# Designing a minibinder for a FAS1-like dehydratase domain

The target was a FAS1-like dehydratase domain-containing protein from Chloroflexota.

Target sequence: MTTEATFEYDASVIGVEVPIGTFDITPERVAGYLQATGETNPLYTDEAAAKEGPYGGLVVPPGILQTVSMAGAPNAKVKFGNFSMHSGQRMEVVGPIRVGDAISVAADVKEVYAKTGRSGTMVFEVRRNTFRNQHGETVAVSEMSMVHRQAGGG

Starting minibinder sequence: MEIIKEYYDEESGYKITLFEENGKKYVLIQNIEEDIEATISLENFKLLYDFLREQNPDDDFIFPFEAEKDGKLRVISLNISFFRR

Co-folded model of the target and the binder:
Amino acid sequence: MTTEATFEYDASVIGVEVPIGTFDITPERVAGYLQATGETNPLYTDEAAAKEGPYGGLVVPPGILQTVSMAGAPNAKVKFGNFSMHSGQRMEVVGPIRVGDAISVAADVKEVYAKTGRSGTMVFEVRRNTFRNQHGETVAVSEMSMVHRQAGGG
Amino acid sequence: MEIIKEYYDEESGYKITLFEENGKKYVLIQNIEEDIEATISLENFKLLYDFLREQNPDDDFIFPFEAEKDGKLRVISLNISFFRR
């Protein structure tokens, strides 16, 4: 039998946003990213085509938001097992991003929960970043799990 | 489509497939549990890795991939740990 009472974490940080940085969407960063990815979508590369598209003008590939390092994000100080690792990360895009935008990033811990499977119990700490433009509008939200487990000795 | 190599990381839930189509090689990245996937040519995978590593020469970095789910744009990412290779 596994319960949440068998591991500890700091519940006071759940849902409490911490500003962790601001960066600009510069022409240089966008050009480098487009060249590296080989991205040819006219929404990113063709002003005339993009003007006729759903956003009324050029936008940038949203993956560029993930290229800035994150320091100072809160964590729930989960106490479980002897091993932890990042799981995959995903981002939902909710608004357009353009060259010249100043993006602010706020981080919080969305939730902490446990799953028990064939390999034993895993405790997930879901970390969330909210990306907002200079007008305070959310343009993207990303989530990444830190997975805590007992490794080895088995 | 010709599959060259596959790797599935059960802990992260990601499957990575190297395949060839029309004489060109591609990397397919799938998040199996969420049914989200992305494809990038092998050439651009290498270029993006170099671009990100130059910005993060001695640290972990996030490797993003453009993806789609239910008609909406998404980004899925791998965390790349810094170790001597």

All structures and binding outcomes here were computational predictions, and none came from an assay.

Trial 1. Predicted affinity for the target after L48V was greatly reduced. In the starting design, binder Leu48 reached from helix 1 to target Tyr33, Ala36 and Thr37, and with valine no reliable bound arrangement emerged. Valine is shorter and branches close to the backbone, so it may have both underfilled this patch and suited the helix poorly. The starting sequence remained the working design.

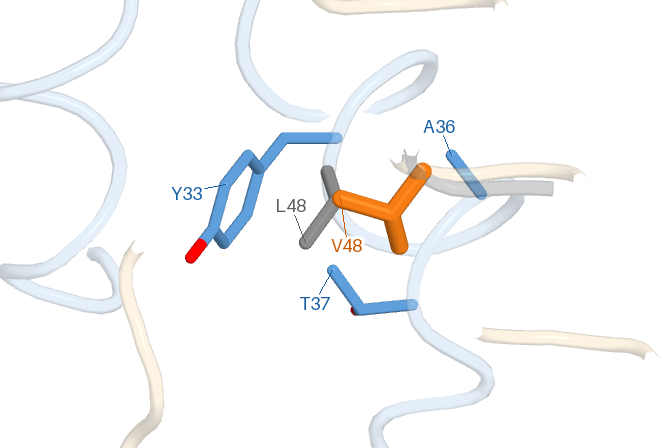
L48V beside target Tyr33, Ala36 and Thr37, with the old side chain gray, the new one orange and target residues blue. Dashes in these pictures mark polar contacts in a single prediction; the discussion ignores those that don't recur across predictions.

Trial 2. Relative to the working design, the combination of Q55K, I62V and E66K was predicted to bind far worse. Binder Gln55 in helix 1 had only grazed the target, while on strand 5 Ile62 had rested against target Gln66. Binder Glu66 had met target Pro61 and Pro62 and hydrogen-bonded to the Gly63 backbone. Lysine cannot accept a hydrogen bond as glutamate does, a plausible cause, but the variant could not be placed with confidence and no edit was isolated. All three were dropped.

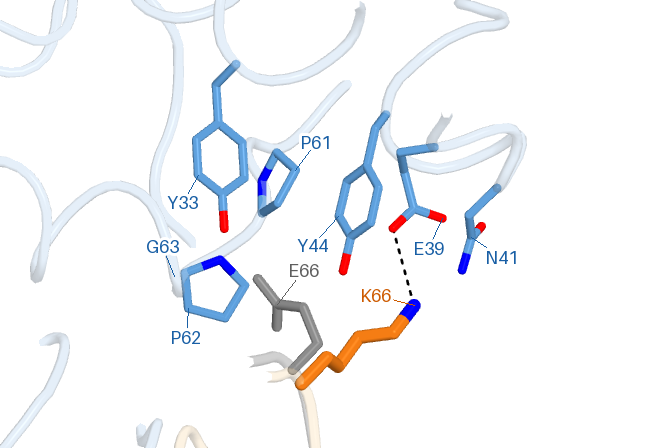
E66K near target Tyr33, Glu39, Pro61, Pro62 and Gly63.

Trial 3. The edit E11D left this binder's predicted affinity essentially unchanged. Binder Glu11, in a loop, had lain against target Met85, whereas the shorter aspartate only brushed target Ser87. An acidic side chain is an indifferent partner for methionine, so the lost contact was probably worth little. The working design kept Glu11.

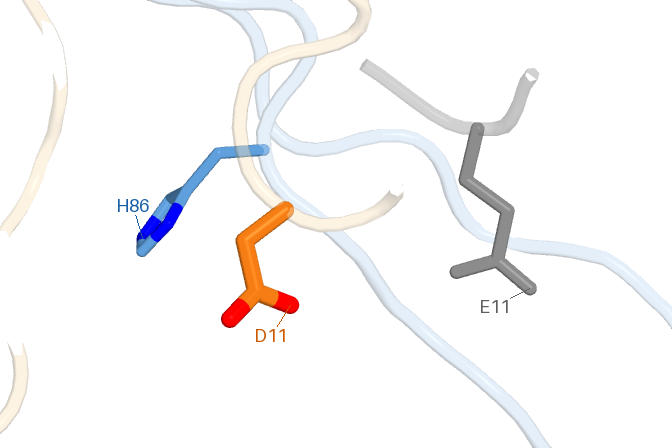
E11D near target His86, with the old binder laid onto the new pose.

Trial 4. Computed affinity after E11Q, L48N and E66A fell sharply. No dependable complex was obtained, leaving only the old contacts to reason from: binder Glu11 with target Met85, binder Leu48 with the target helix around Ala36, and binder Glu66 with the target Gly63 backbone. Asparagine put a polar amide at a largely nonpolar contact, and alanine removed a hydrogen-bond acceptor. Either could have mattered, and none of the edits was kept.

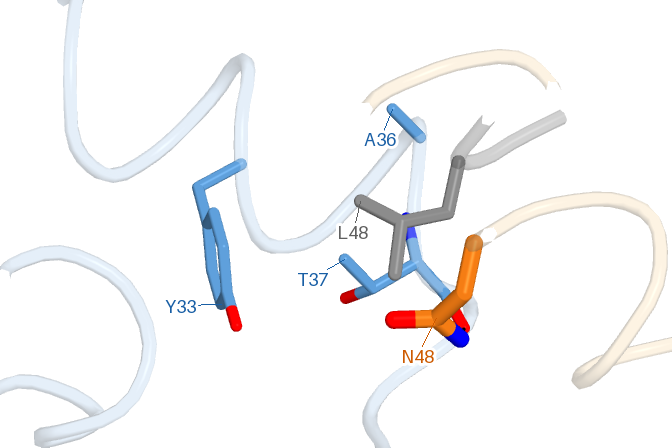
L48N beside target Tyr33, Ala36 and Thr37.

Trial 5. Compared with the working design, N44H with I76E was expected to bind worse. In helix 1, binder His44 preserved asparagine's hydrogen bond to the target Ala36 backbone and added one to target Gly38. On strand 6, binder Glu76 formed a salt bridge with target Arg90, which isoleucine had scarcely reached. However, binder Arg74 came close to that same positive charge, and binder Tyr14 lost its hold on target Gly88 and Gln89. These costs may have outweighed the gains, and the pair was discarded.

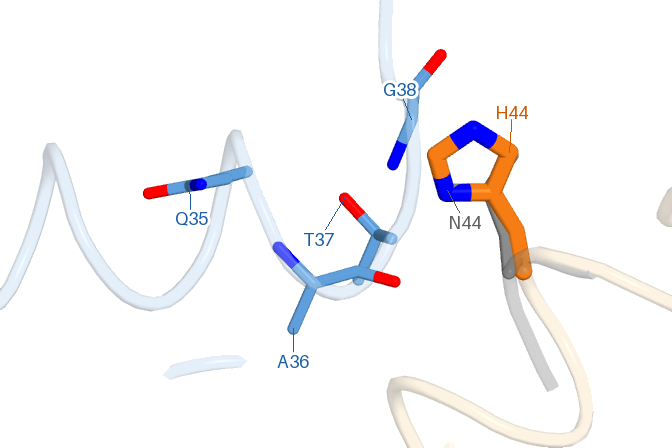
N44H beside target Gln35, Ala36, Thr37 and Gly38.

Trial 6. The effect of L73Q on this binder was to raise its predicted affinity. Binder Leu73, on strand 6, had made only glancing contact with target Tyr44 and Val93. Glutamine hydrogen-bonded to target Tyr44 and Tyr55 and lay against Pro62 and Val93. Its longer, flexible side chain apparently reached into a site that leucine had left mostly unused. L73Q entered the working design.

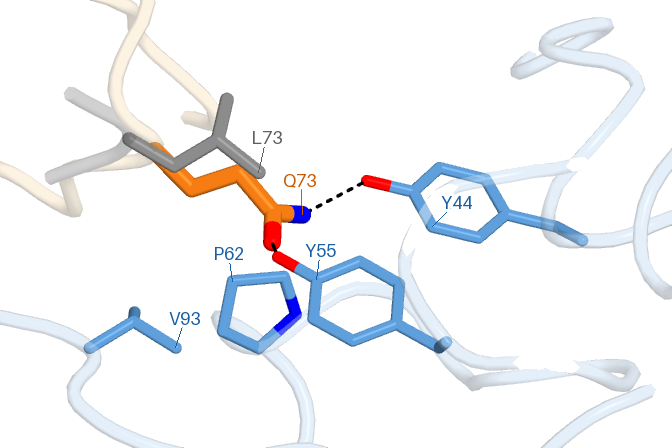
L73Q among target Tyr44, Tyr55, Pro62 and Val93.

Trial 7. Modelled affinity after N44I was much lower. Binder Asn44 had hydrogen-bonded to the backbone of target Ala36 and touched Thr37, near the end of a target helix, and the isoleucine variant had no trustworthy placement. Backbone carbonyls at a helix end often lack partners, and an amide can supply the donor that a hydrocarbon cannot. That bond was probably important, and Asn44 stayed.

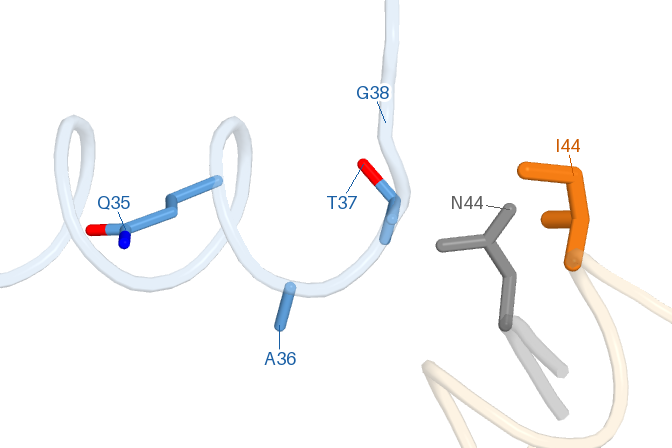
N44I beside target Gln35, Ala36, Thr37 and Gly38.

Trial 8. Against the working design, N31D with D60F was predicted to bind better. On strand 3, binder Asp31 just reached target Arg90, where asparagine had made no lasting contact, so charge attraction may have helped. On strand 5, binder Asp60 had skimmed target Ser69, and phenylalanine found no steady partner. Elsewhere, binder Asn56, Ser77 and Asn79 gained hydrogen bonds to target Thr67, Gln66 and Ser87, respectively. The edited residues' own contacts explained little of the gain. Both edits were carried forward.

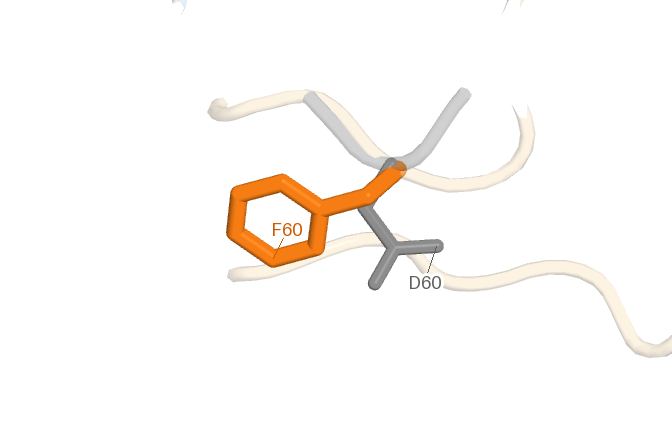
D60F, with no target residue close enough to be drawn.

Trial 9. Together, E11F, F51W and Q73M raised the computed affinity. Binder Phe11 extended the loop's contact from target Met85 to Met122, Val147 and Arg149, a largely nonpolar patch suited to an aromatic ring. In helix 1, binder Trp51 covered target Gly32, Tyr33 and Ala36 as phenylalanine had, and also reached Arg29 and Thr67. Binder Met73 exchanged glutamine's hydrogen bonds for packing against the same target tyrosines. Greater burial was a likely reason, although this trial could not apportion the credit. All three joined the working design.

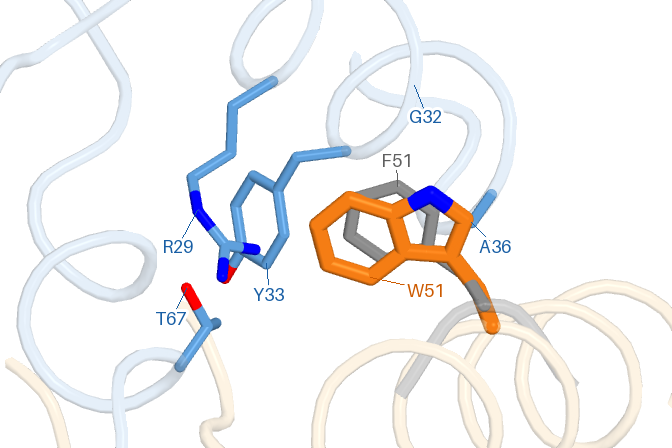
F51W against target Arg29, Gly32, Tyr33, Ala36 and Thr67.

Trial 10. Predicted affinity after W51F, L52S and M73Q was reduced. The smaller ring at binder position 51 no longer reached target Arg29. Next to it in helix 1, Leu52 had leaned on target Thr67, which serine hardly met. Binder Gln73 hydrogen-bonded to target Tyr44 but lacked methionine's contacts with Tyr55 and Pro62. Thinner packing probably accounted for the decline, and the working design was unchanged.

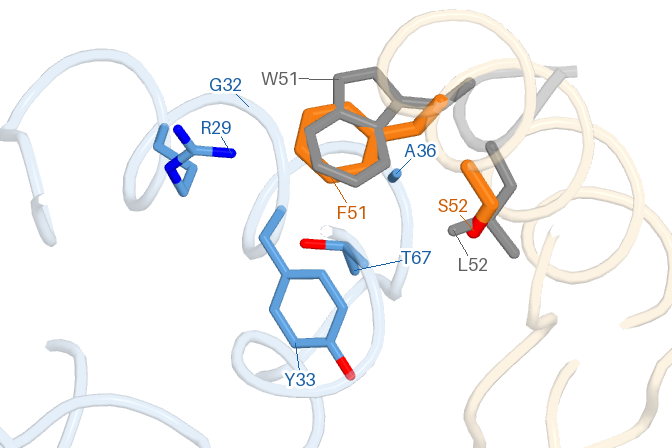
W51F and L52S beside target Arg29, Gly32, Tyr33, Ala36 and Thr67.

Trial 11. Relative to the working design, the I62L variant was expected to bind about the same. Either side chain at this strand 5 position of the binder rested on target Gln66 and Gln89. A few contacts elsewhere disappeared, including the hydrogen bond from binder Asn79 to target Gln89, without evident cost. The site seemed indifferent to where a nonpolar side chain of this size branched. Ile62 was retained.

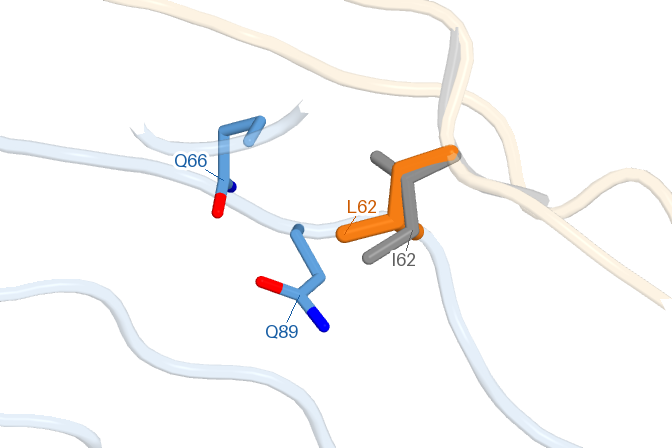
I62L beside target Gln66 and Gln89.

Trial 12. The combined effect of Y14Q, L52S and M73Q was to lower the modelled affinity. Binder Tyr14, on strand 2, had covered target Gly88 and Arg90 and hydrogen-bonded to the Gln89 backbone, while glutamine merely grazed Gln89. Binder Ser52 again gave up most of the contact with target Thr67, and binder Gln73 bonded to target Tyr44 but left Val93. The backbone hydrogen bond between binder Val75 and target Met91 also vanished, suggesting looser pairing of the two proteins' strands. The edits were not kept.

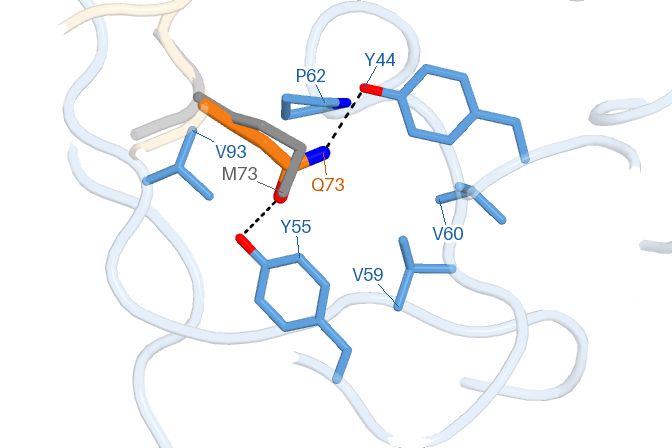
M73Q among target Tyr44, Tyr55, Pro62 and Val93.

Trial 13. Computed affinity after N56T and N79L was about unchanged. Threonine lost the hydrogen bond from the binder's loop residue Asn56 to target Ser69, but binder Pro57 and Asp58 took up contact with that serine, perhaps compensating. On strand 6, binder Leu79 gave up asparagine's bonds to target Ser87 and Gln89 and only brushed His86. Such polar contacts may have added little, since water can also satisfy those groups. Neither edit was adopted.

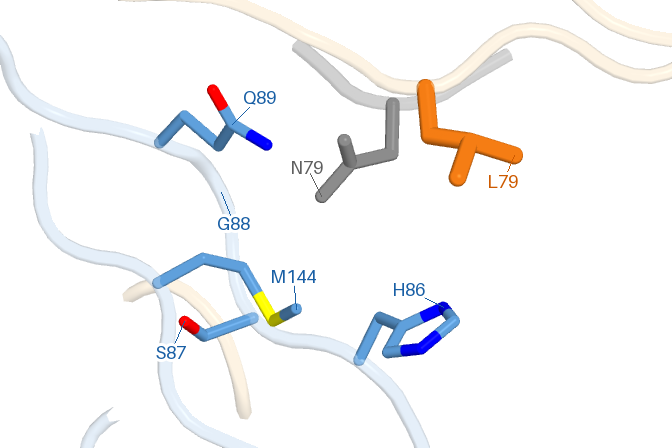
N79L near target His86, Ser87, Gly88, Gln89 and Met144.

Trial 14. Compared with the working design, the variant carrying L52S, M73Q and N79L was predicted to bind worse. Binder Ser52 still touched target Thr67, though serine offers much less nonpolar surface than leucine. Binder Gln73 left target Tyr44 and Val93 and bonded to Tyr55 and the Val60 backbone, while binder Leu79 kept only the contact with target His86. N79L had been tolerated in trial 13, which directed suspicion toward the other two edits. All three were set aside.

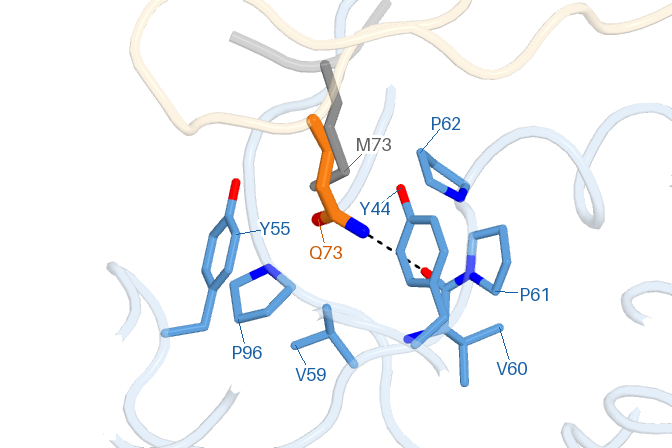
M73Q near target Tyr44, Tyr55, Val60 and Pro62.

Trial 15. On its own, M73Q kept this binder's predicted affinity about the same. Binder Gln73 hydrogen-bonded to target Tyr44 and Tyr55 where methionine had packed against them, and both residues met target Pro62 and Val93. Tyrosine offers a ring and a hydroxyl, which may explain why either served. By inference, the gain in trial 9 came from E11F, F51W or both. L52S also became the likeliest shared cause in trials 10, 12 and 14, although it was never tested alone. Met73 stayed.

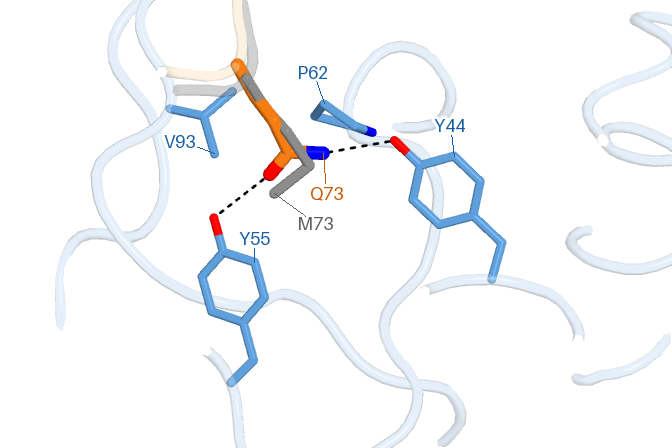
M73Q beside target Tyr44, Tyr55, Pro62 and Val93.

Trial 16. Expected affinity after E66R was greatly reduced. In the working design, binder Glu66 hydrogen-bonded to target Tyr33 and the Gly63 backbone and lay against Glu39 and Pro61. Arginine formed a salt bridge with target Glu39 but lost both hydrogen bonds. Target Gly63 sat near the start of a helix, where free backbone NH groups favor a carboxylate, and this fit apparently mattered more than pairing with a nearby charge. Glu66 was kept.

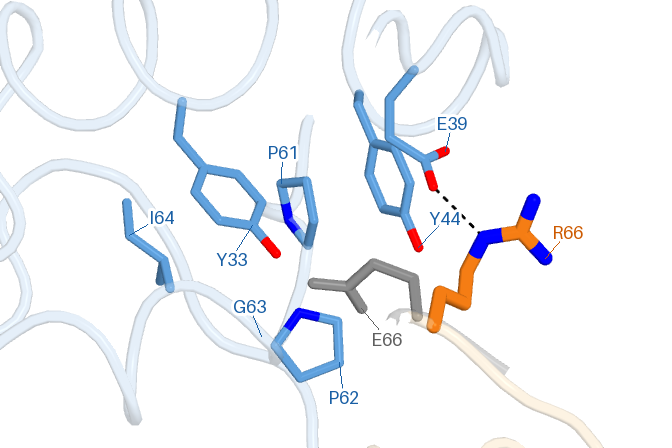
E66R among target Tyr33, Glu39, Pro61, Pro62 and Gly63.

Trial 17. Relative to the working design, Y14L, D31N and P64G together were predicted to bind far worse. Binder Leu14 lost tyrosine's contacts with target Gly88, Gln89 and Arg90, and neutral Asn31 lost aspartate's salt bridge to that arginine. On strand 5, binder Pro64 had nestled against target Tyr33, Gly63 and Gln66, whereas glycine offered only a backbone hydrogen bond to Tyr33. Lost packing, lost charge and added flexibility could each have contributed, and the edits were rejected.

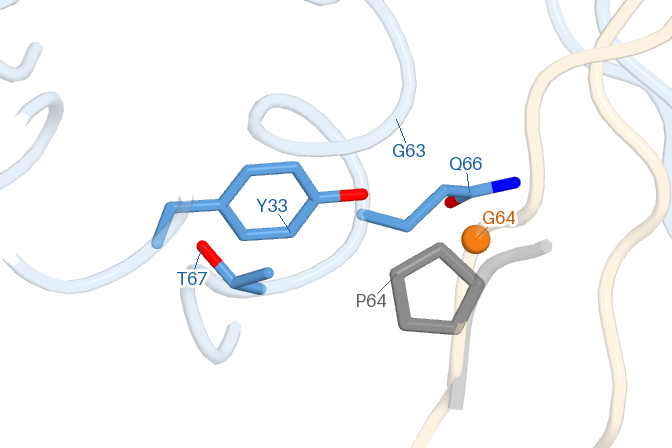
P64G beside target Tyr33, Gly63, Gln66 and Thr67.

The best design overall was the working design from trial 9, which was predicted to bind far better than the start and had a confidently modelled interface. Its net edits were E11F, N31D, F51W, D60F and L73M.

Final sequence: MEIIKEYYDEFSGYKITLFEENGKKYVLIQDIEEDIEATISLENFKLLYDWLREQNPDDFFIFPFEAEKDGKMRVISLNISFFRR

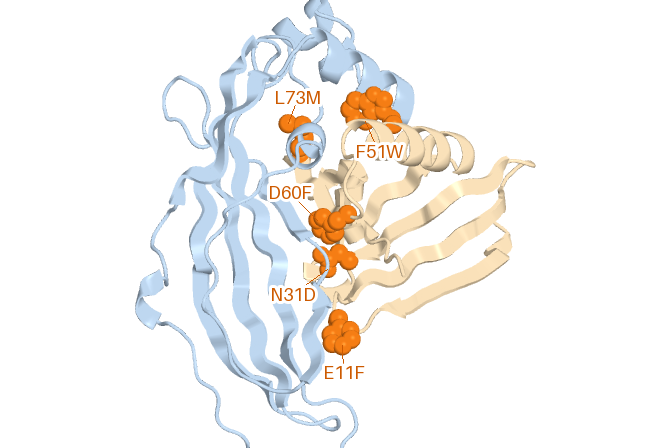
The whole final complex, with the target pale blue, the binder pale orange and side chains that differ from the start as orange spheres.

The predictions most clearly favored three binder residues, each supported by a single edit: Asn44 to bond to the target Ala36 backbone, Leu48 to fill the patch at target Tyr33, Ala36 and Thr37, and Glu66 to accept hydrogen bonds from target Tyr33 and Gly63. At binder position 73 they favored a long, flexible side chain, glutamine or methionine, that reached target Tyr44 and Tyr55.

With less certainty, because the edits came in groups, they favored aromatic rings at binder positions 11 and 51, leucine at 52, proline at 64, and Tyr14 and Asp31 around target Arg90. Binder Val75 and Ser77, never edited, paired through their backbones with target Met91 and Gln89. Binder positions 56, 62 and 79 tolerated the replacements tried in trials 11 and 13, and the role of Phe60 remained unexplained. The predictions argued against shrinking the nonpolar side chains of helix 1, removing the hydrogen-bond donor at 44, or placing a positive charge at 66, even when it brought a new salt bridge.